User: What surface does this nanobody cover on its target, a DUF1292 domain-containing protein from Clostridium?

Target: MTVNSVMAFRDEQGNRIEYKILDEIIVNKTGYLIMSPVNNAEAYEFYKLKFDKHMDEELLSVDDNKEIEMVKNASHLKF

Starting binder: QVQLQESGGGLVQPGGSLTLSCAASGYTSSIQQYGWFRQAPGKENEGVAAISGFAGITTYADSVKGRFTISRDNAKDTVYLRMNSLKPEDTAIYYCASRDTTLRGGRGYRYWGQGTQVTVSS

Predicted starting complex, target first:
Amino acid sequence: MTVNSVMAFRDEQGNRIEYKILDEIIVNKTGYLIMSPVNNAEAYEFYKLKFDKHMDEELLSVDDNKEIEMVKNASHLKF
Amino acid sequence: QVQLQESGGGLVQPGGSLTLSCAASGYTSSIQQYGWFRQAPGKENEGVAAISGFAGITTYADSVKGRFTISRDNAKDTVYLRMNSLKPEDTAIYYCASRDTTLRGGRGYRYWGQGTQVTVSS
Repeated sequence: MTVNSVMAFRDEQGNRIEYKILDEIIVNKTGYLIMSPVNNAEAYEFYKLKFDKHMDEELLSVDDNKEIEMVKNASHLKF
Repeated sequence: QVQLQESGGGLVQPGGSLTLSCAASGYTSSIQQYGWFRQAPGKENEGVAAISGFAGITTYADSVKGRFTISRDNAKDTVYLRMNSLKPEDTAIYYCASRDTTLRGGRGYRYWGQGTQVTVSS
């Protein structure tokens, strides 16, 4: 994945949503993305990759402050 | 649209090894995650292994962990499943599948191959 790329994702209804990938990080074997919606470049969101029991990969919002700080510390972005 | 073609199945003795390949073609410019699934006669389709479209992170079913390895070669648009220490219980049709990565919940795998038979028997 190339940082600064705009990537299209699909939500559970199949709607196309575009994000700019700001950083991609692996911490403790968990993958994380920091990205911003194309239509709101000042916002940034934290997502982690998770596989469910059916082998489906999802991007899940990271809302825990401790986990967010861990990702921020591993990122090359300045916060 | 993505087309998937498996190869590498066959008959093998218990304890043996096989490597399955899955060649992807068509419109593959989006981020794709890949999975291997299997279905034995009279059983539900079971997820075996998956590899992320991002950092290459992998997951495995408990029944195959330590014995099977999923990998991908992005230059060839090909995904592999290396199967070691095969058991009769691994006998099944193995399917390669793929999908675009989704935000928060999504439908399962959209694109599926035709399957390749793996038979583990003495």

Reply: It covers mostly strands, where the target's hydrophobic F9, Y19, L33, Y47, L49, F51, M55 and L59 lie alongside acidic E24, D56, E57 and E58. All structures and binding outcomes here are computed, not measured. Numbering is sequential along each chain, not by an antibody scheme. Substitutions are always in the binder, and their contact partners are in the target.

User: In CDR2, A55 touches I26 and hydrogen-bonds to E24 through its backbone. In CDR3, T101 touches L59. Does A55L with T101V bind better or worse?

Reply: Better, by prediction, so this becomes the parent sequence, the basis for the next design. L55 packs against E24 and I26, and V101 against E57 and L59. Extra nonpolar surface probably suits I26 and L59, though either substitution could be responsible.

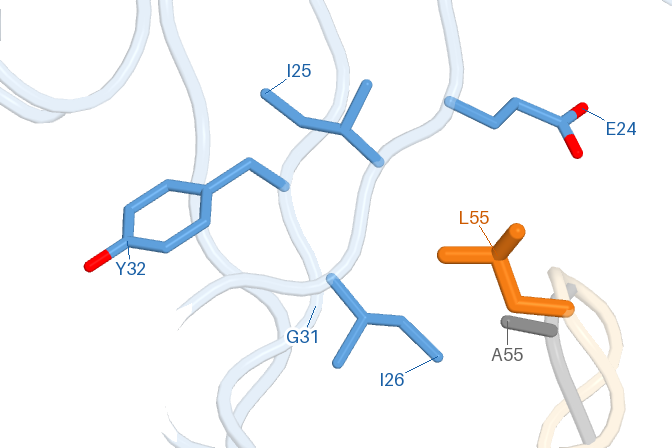
A55L near target E24, I25, I26, G31 and Y32, with the old side chain gray, the new one orange and target residues blue. Dashes in these pictures mark polar contacts in a single prediction; the description keeps to bonds found in a majority of the models.

User: G105 grazes E58, while Y109 rests on M55 and hydrogen-bonds to its backbone. Would G105F with Y109F help or hurt?

Reply: Neither, really, in the model, so the parent stays. F105 reaches D52, and F109 keeps the M55 packing without the hydrogen bond. Gains and losses may cancel.

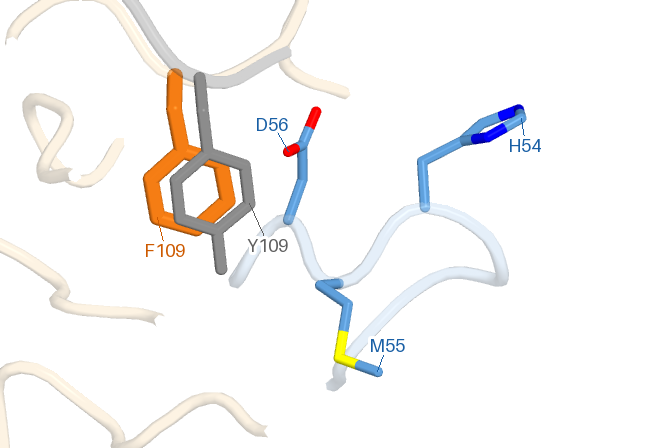
Y109F beside target H54, M55 and D56.

User: G53 brushes M1 and E57, and the G108 backbone hydrogen-bonds to D56. Does G53R with G108I retain, exceed or fall short of the parent's binding?

Reply: It is predicted to fall far short, with no reliable docking arrangement. Contacts cannot explain that, but these glycine sites may lack room for large side chains.

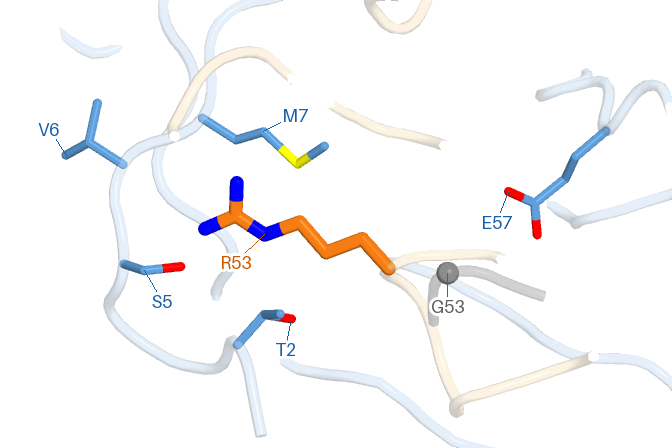
G53R with target T2, S5, V6, M7 and E57.

User: R99 makes a salt bridge with D56 and hydrogen-bonds to the E57 backbone. G106 skims D56 and E58. Any penalty from R99K with G106P?

Reply: None; the model gives a bonus, and both carry forward. K99 keeps the salt bridge, P106 just brushes D11, and binder V101 and L103 gain F9 and M35 respectively. Proline may steady CDR3 while lysine preserves the charge pairing.

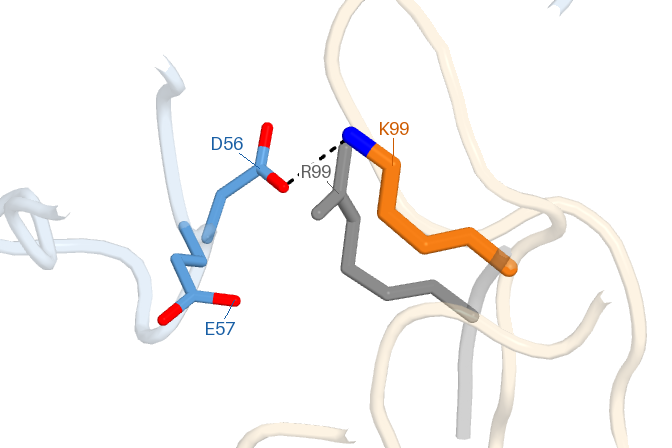
R99K beside target D56 and E57.

User: S52 hydrogen-bonds to E57 and, like T59, touches F51. R107 forms salt bridges with D52 and D56. Do S52M, T59A and R107Y compromise recognition?

Reply: Yes, predicted recognition suffers badly, and the parent stays. M52 moves onto L49 and L59 without the hydrogen bond, A59 keeps F51, and Y107 hardly reaches D56. Losing polar contacts to this acidic stretch without adequate replacements may be the cost.

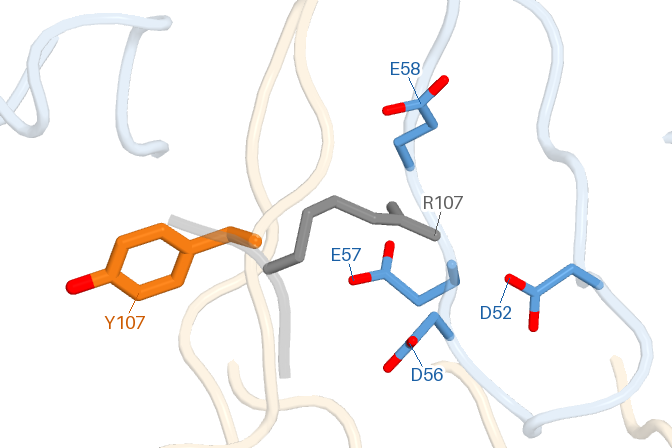
R107Y with target D52, D56, E57 and E58.

User: L55 lies against E24, I25, I26 and G31. L103 nestles among F9, I17, Y19, M35, Y47 and L59, and G105 grazes R10 to E12. Is L55Y, L103K and G105S a better or worse design?

Reply: Far worse in the prediction, which finds no dependable pose. Putting lysine's charge into a hydrophobic pocket is a plausible cause, but it is not tested alone.

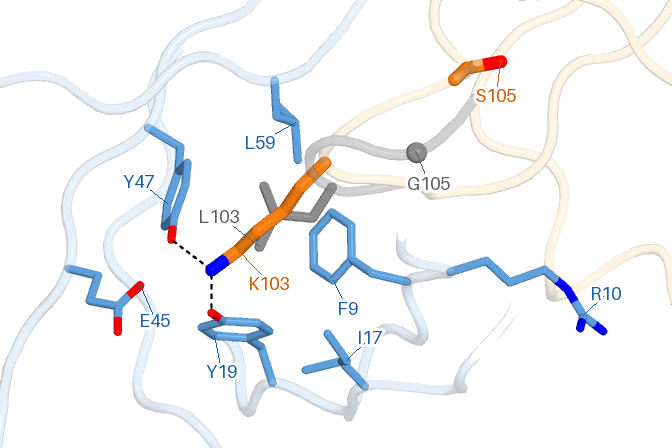
L103K and G105S with target F9, R10, I17, Y19, E45, Y47 and L59.

User: S52 still meets F51 and E57, G105 skims R10 to E12, and Y109 holds M55. Would S52R, G105Y and Y109F help or hurt?

Reply: They are expected to hurt greatly, and the binder cannot be placed with confidence. Both larger replacements for S52 appear in poor designs, hinting at limited space.

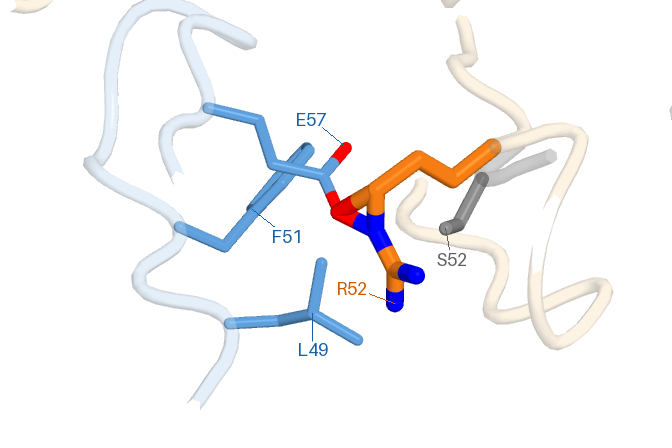
S52R near target L49, F51 and E57.

User: In CDR1, S30 brushes A8, and Q33 hydrogen-bonds to D56 and the E57 backbone. How does S30W with Q33K measure up to the parent?

Reply: Its computed binding falls far short. W30 spreads over A8, F9, R10 and R16, and K33 forms a salt bridge with D56. However, binder L55 loses I26 and L103 loses I17, so the added contacts may disturb the fit elsewhere.

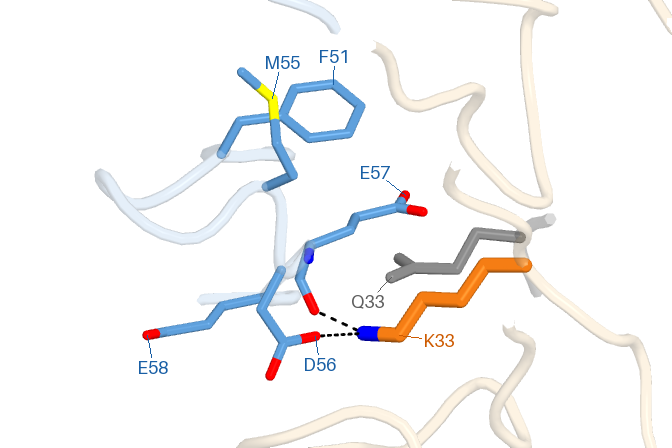
Q33K with target F51, M55, D56, E57 and E58.

User: G105 only grazes R10 to E12, while R107 pairs with D52 and D56 and hydrogen-bonds to the D56 and E57 backbones. Any penalty from G105F with R107G?

Reply: None; predicted binding improves, making this the parent sequence. F105 packs on R10, D11 and E12, although G107 gives up the salt bridges. F105 sat at D52 in its earlier, neutral design, so its value probably depends on the surrounding loop.

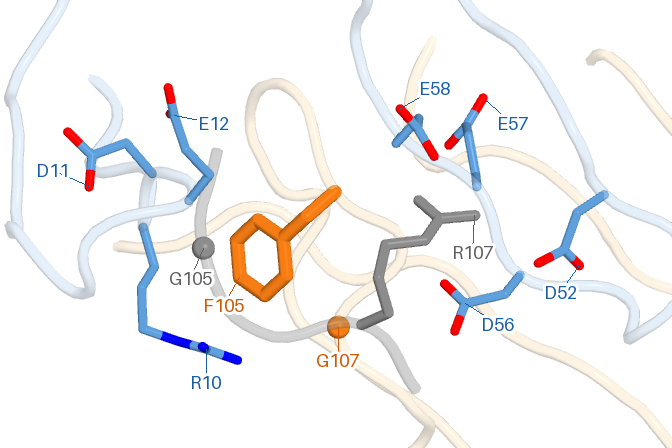
R107G and G105F with target R10, D11, E12, D52, D56, E57 and E58.

User: With F105 on R10 to E12 and Y109 on M55, does F105G with Y109F compromise recognition?

Reply: Yes, modelled recognition drops, so the parent stays. G105 merely brushes E58, and F109 keeps M55 without the hydrogen bond. Losing the ring at 105 is the likelier cause, since it strips away that packing.

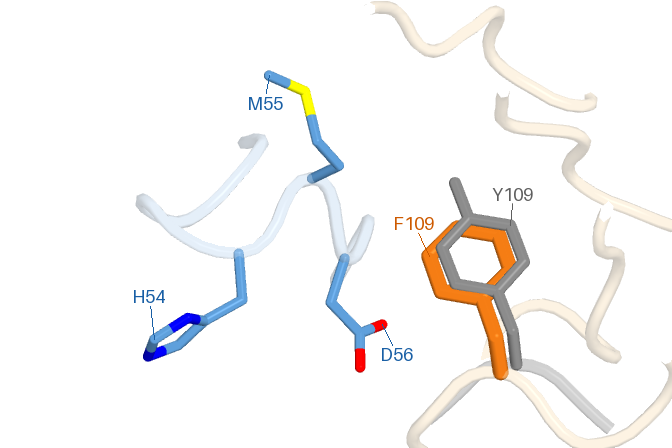
Y109F with target H54, M55 and D56.

User: S30 hydrogen-bonds to the A8 backbone, F105 covers R10 to E12, and Y109 holds M55. Better or worse with S30T, F105P and Y109F?

Reply: Far worse, by prediction. T30 only packs on A8, F109 touches M55 and D56, and P105 has no lasting contact. Binder T102 also loses its backbone bond to L59, suggesting that consecutive prolines distort CDR3.

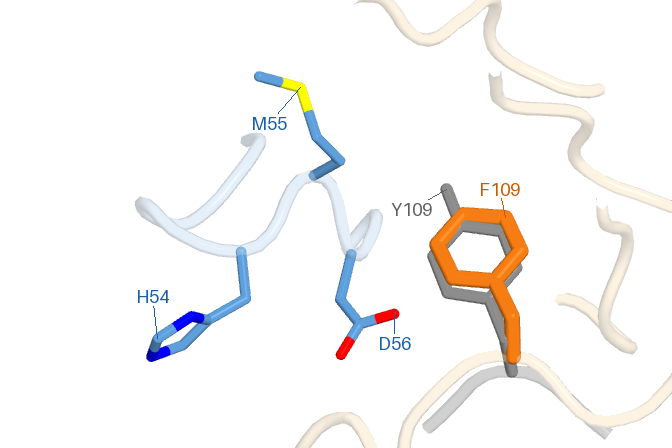
Y109F near target H54, M55 and D56.

User: L55 rests on E24, I26 and G31, and F105 on R10 to E12. Would L55H with F105Q help or hurt?

Reply: Hurt, and heavily, in the model. H55 keeps E24 and I26 but loses G31. Q105 touches E12 and hydrogen-bonds with the D11 backbone and E58. These polar contacts apparently cannot replace the nonpolar packing.

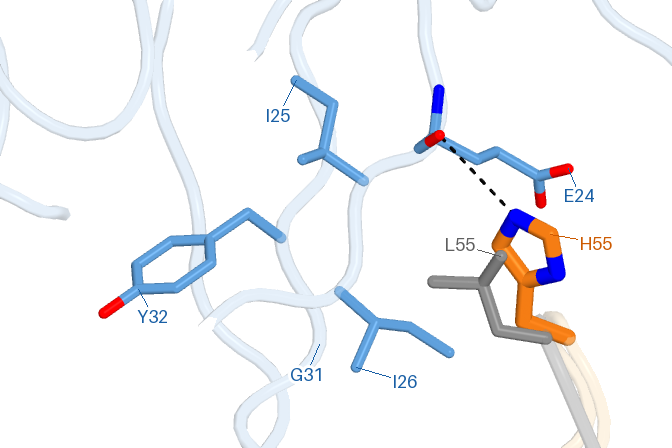
L55H with target E24, I25, I26, G31 and Y32.

User: A50 touches F51 and M55, and G53 grazes E57. Does A50S with G53A retain, exceed or fall short of the parent's binding?

Reply: It is predicted to exceed it, and both substitutions carry forward. S50 keeps only M55, and A53 brushes M1, T2 and E24. Binder Q32 gains hydrogen bonds to E57, and F54 gains M7. The substituted residues' own contacts explain little, so a subtle repositioning may be responsible.

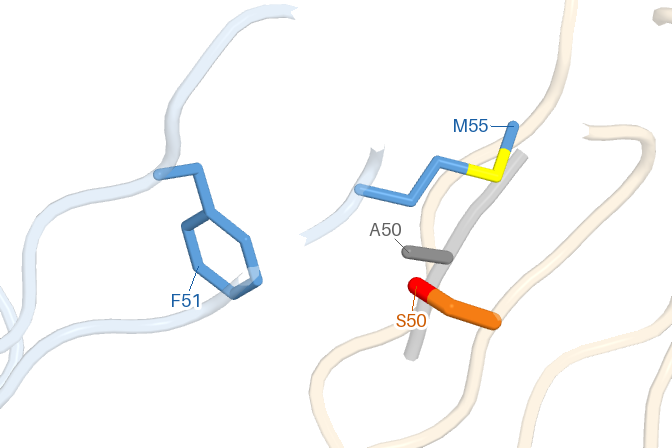
A50S beside target F51 and M55.

User: In this parent, V101 sits on M7 and F9 with a backbone bond to R10. F105 covers R10 to E12, and G107 skims R10 and D56. Any penalty from V101I, F105Y and G107R?

Reply: Yes, a large predicted penalty. I101 keeps valine's contacts, but Y105 holds only E12, and R107 finds no stable partner. The loop may accommodate the added hydroxyl or the restored arginine poorly.

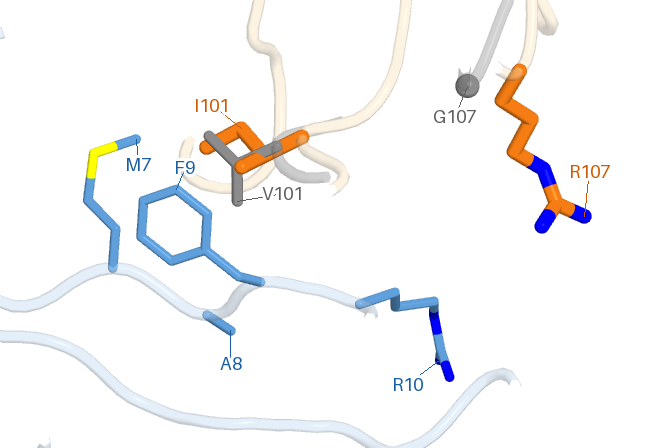
V101I and G107R with target M7, A8, F9 and R10.

User: D100 forms a salt bridge with R16, and Y109 still holds M55. Does D100E with Y109F compromise recognition?

Reply: No, predicted recognition is about the same, and the parent stays. The longer E100 pairs with both R10 and R16, while F109 shifts to D56. An extra salt bridge may be worth little where water competes for the charges.

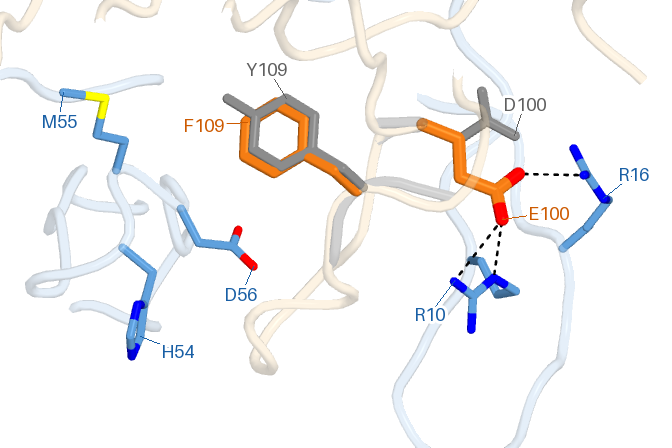
D100E and Y109F with target R10, R16, H54, M55 and D56.

User: S30 bonds to the A8 backbone, I31 grazes M7, and Y109 holds M55. Does the design with S30G, I31N and Y109F bind better or worse?

Reply: Better, in the prediction, and it becomes the parent sequence. G30 just brushes M7, while N31 takes over the A8 hydrogen bond and packs on F9. F109 touches D56. Because Y109F also appears in neutral and poorer designs, the CDR1 pair is the likelier source.

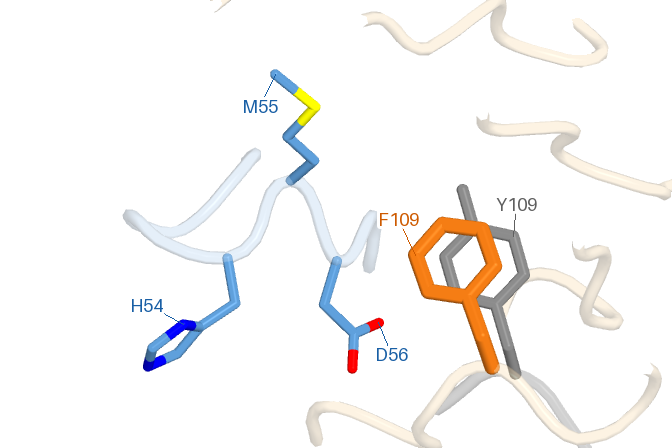
Y109F alongside target H54, M55 and D56.

User: L55 contacts E24, I25, I26 and G31. F105 packs on D11 and E12, with a backbone bond to E58. Would L55F with F105S help or hurt?

Reply: They are predicted to hurt badly. F55 extends to Y32, L33 and L49, but binder S52 loses its E57 bond and T59 loses F51. S105 keeps E12 and E58 but drops D11. The larger ring may displace CDR2 while serine weakens CDR3 packing.

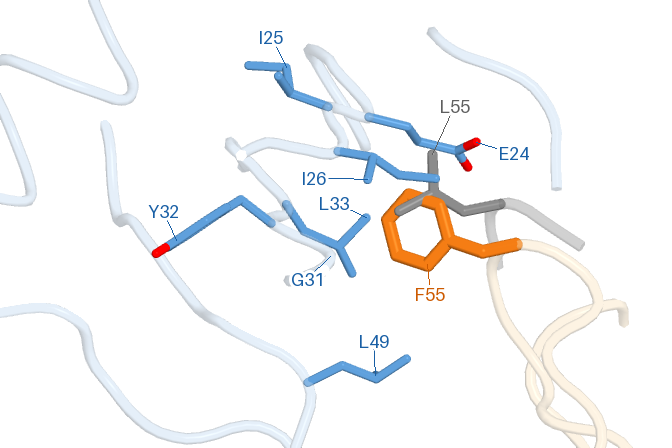
L55F with target E24, I25, I26, G31, Y32, L33 and L49.

User: I57 touches F51, L103 packs among F9, D11, Y19, Y47 and L59, and the G108 backbone bonds to D56. How do I57L, L103Y and G108A compare with the parent?

Reply: Computed binding falls far short, with no trustworthy pose to inspect. Tyrosine may overfill the pocket, or position 108 may need glycine's flexibility.

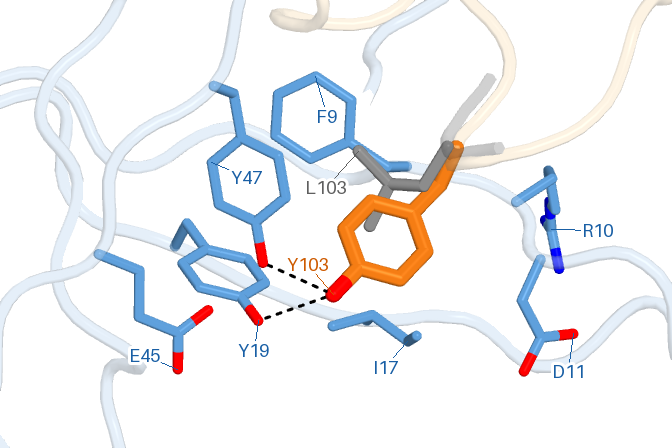
L103Y with target F9, R10, D11, I17, Y19, E45 and Y47.

User: Which design is best overall, and what does this target want?

Reply: The best is the design that adds S30G, I31N and Y109F to A55L, T101V, R99K, G106P, G105F, R107G, A50S and G53A. It is predicted to bind far better than the start, with a confidently modelled interface.

Final binder: QVQLQESGGGLVQPGGSLTLSCAASGYTSGNQQYGWFRQAPGKENEGVASISAFLGITTYADSVKGRFTISRDNAKDTVYLRMNSLKPEDTAIYYCASKDVTLRFPGGFRYWGQGTQVTVSS

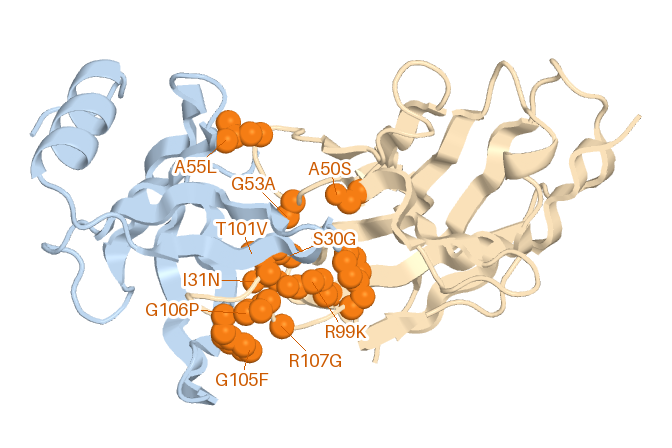
The final complex, with the target pale blue, the binder pale orange and side chains that differ from the start as orange spheres.

The predictions favor a CDR3 with L103 in the pocket of target F9, Y19, Y47 and L59, V101 beside L59, and F105 on D11 and E12, in a loop containing P106 and G107. Backbone bonds from binder 102, 103 and 108 hold it to the target. Positive side chains meet acids, with binder K99 at D56 and R104 at D11 and E12.

In CDR2 they favor small residues at 50, 52 and 53, with S52 bonding to target E57. Binder F54 covers M7, F9 and L33, L55 lies against I26, and I57 and T59 rest on F51. In CDR1, polar N31 and Q33 bond to the target's backbone.

They disfavor designs with bulky residues at 30, 52 or 53, rings at 55, lysine or tyrosine at 103, anything but glycine at 108, or F105 replaced once G107 is present. Every substitution comes in combination, so these individual preferences remain inferences.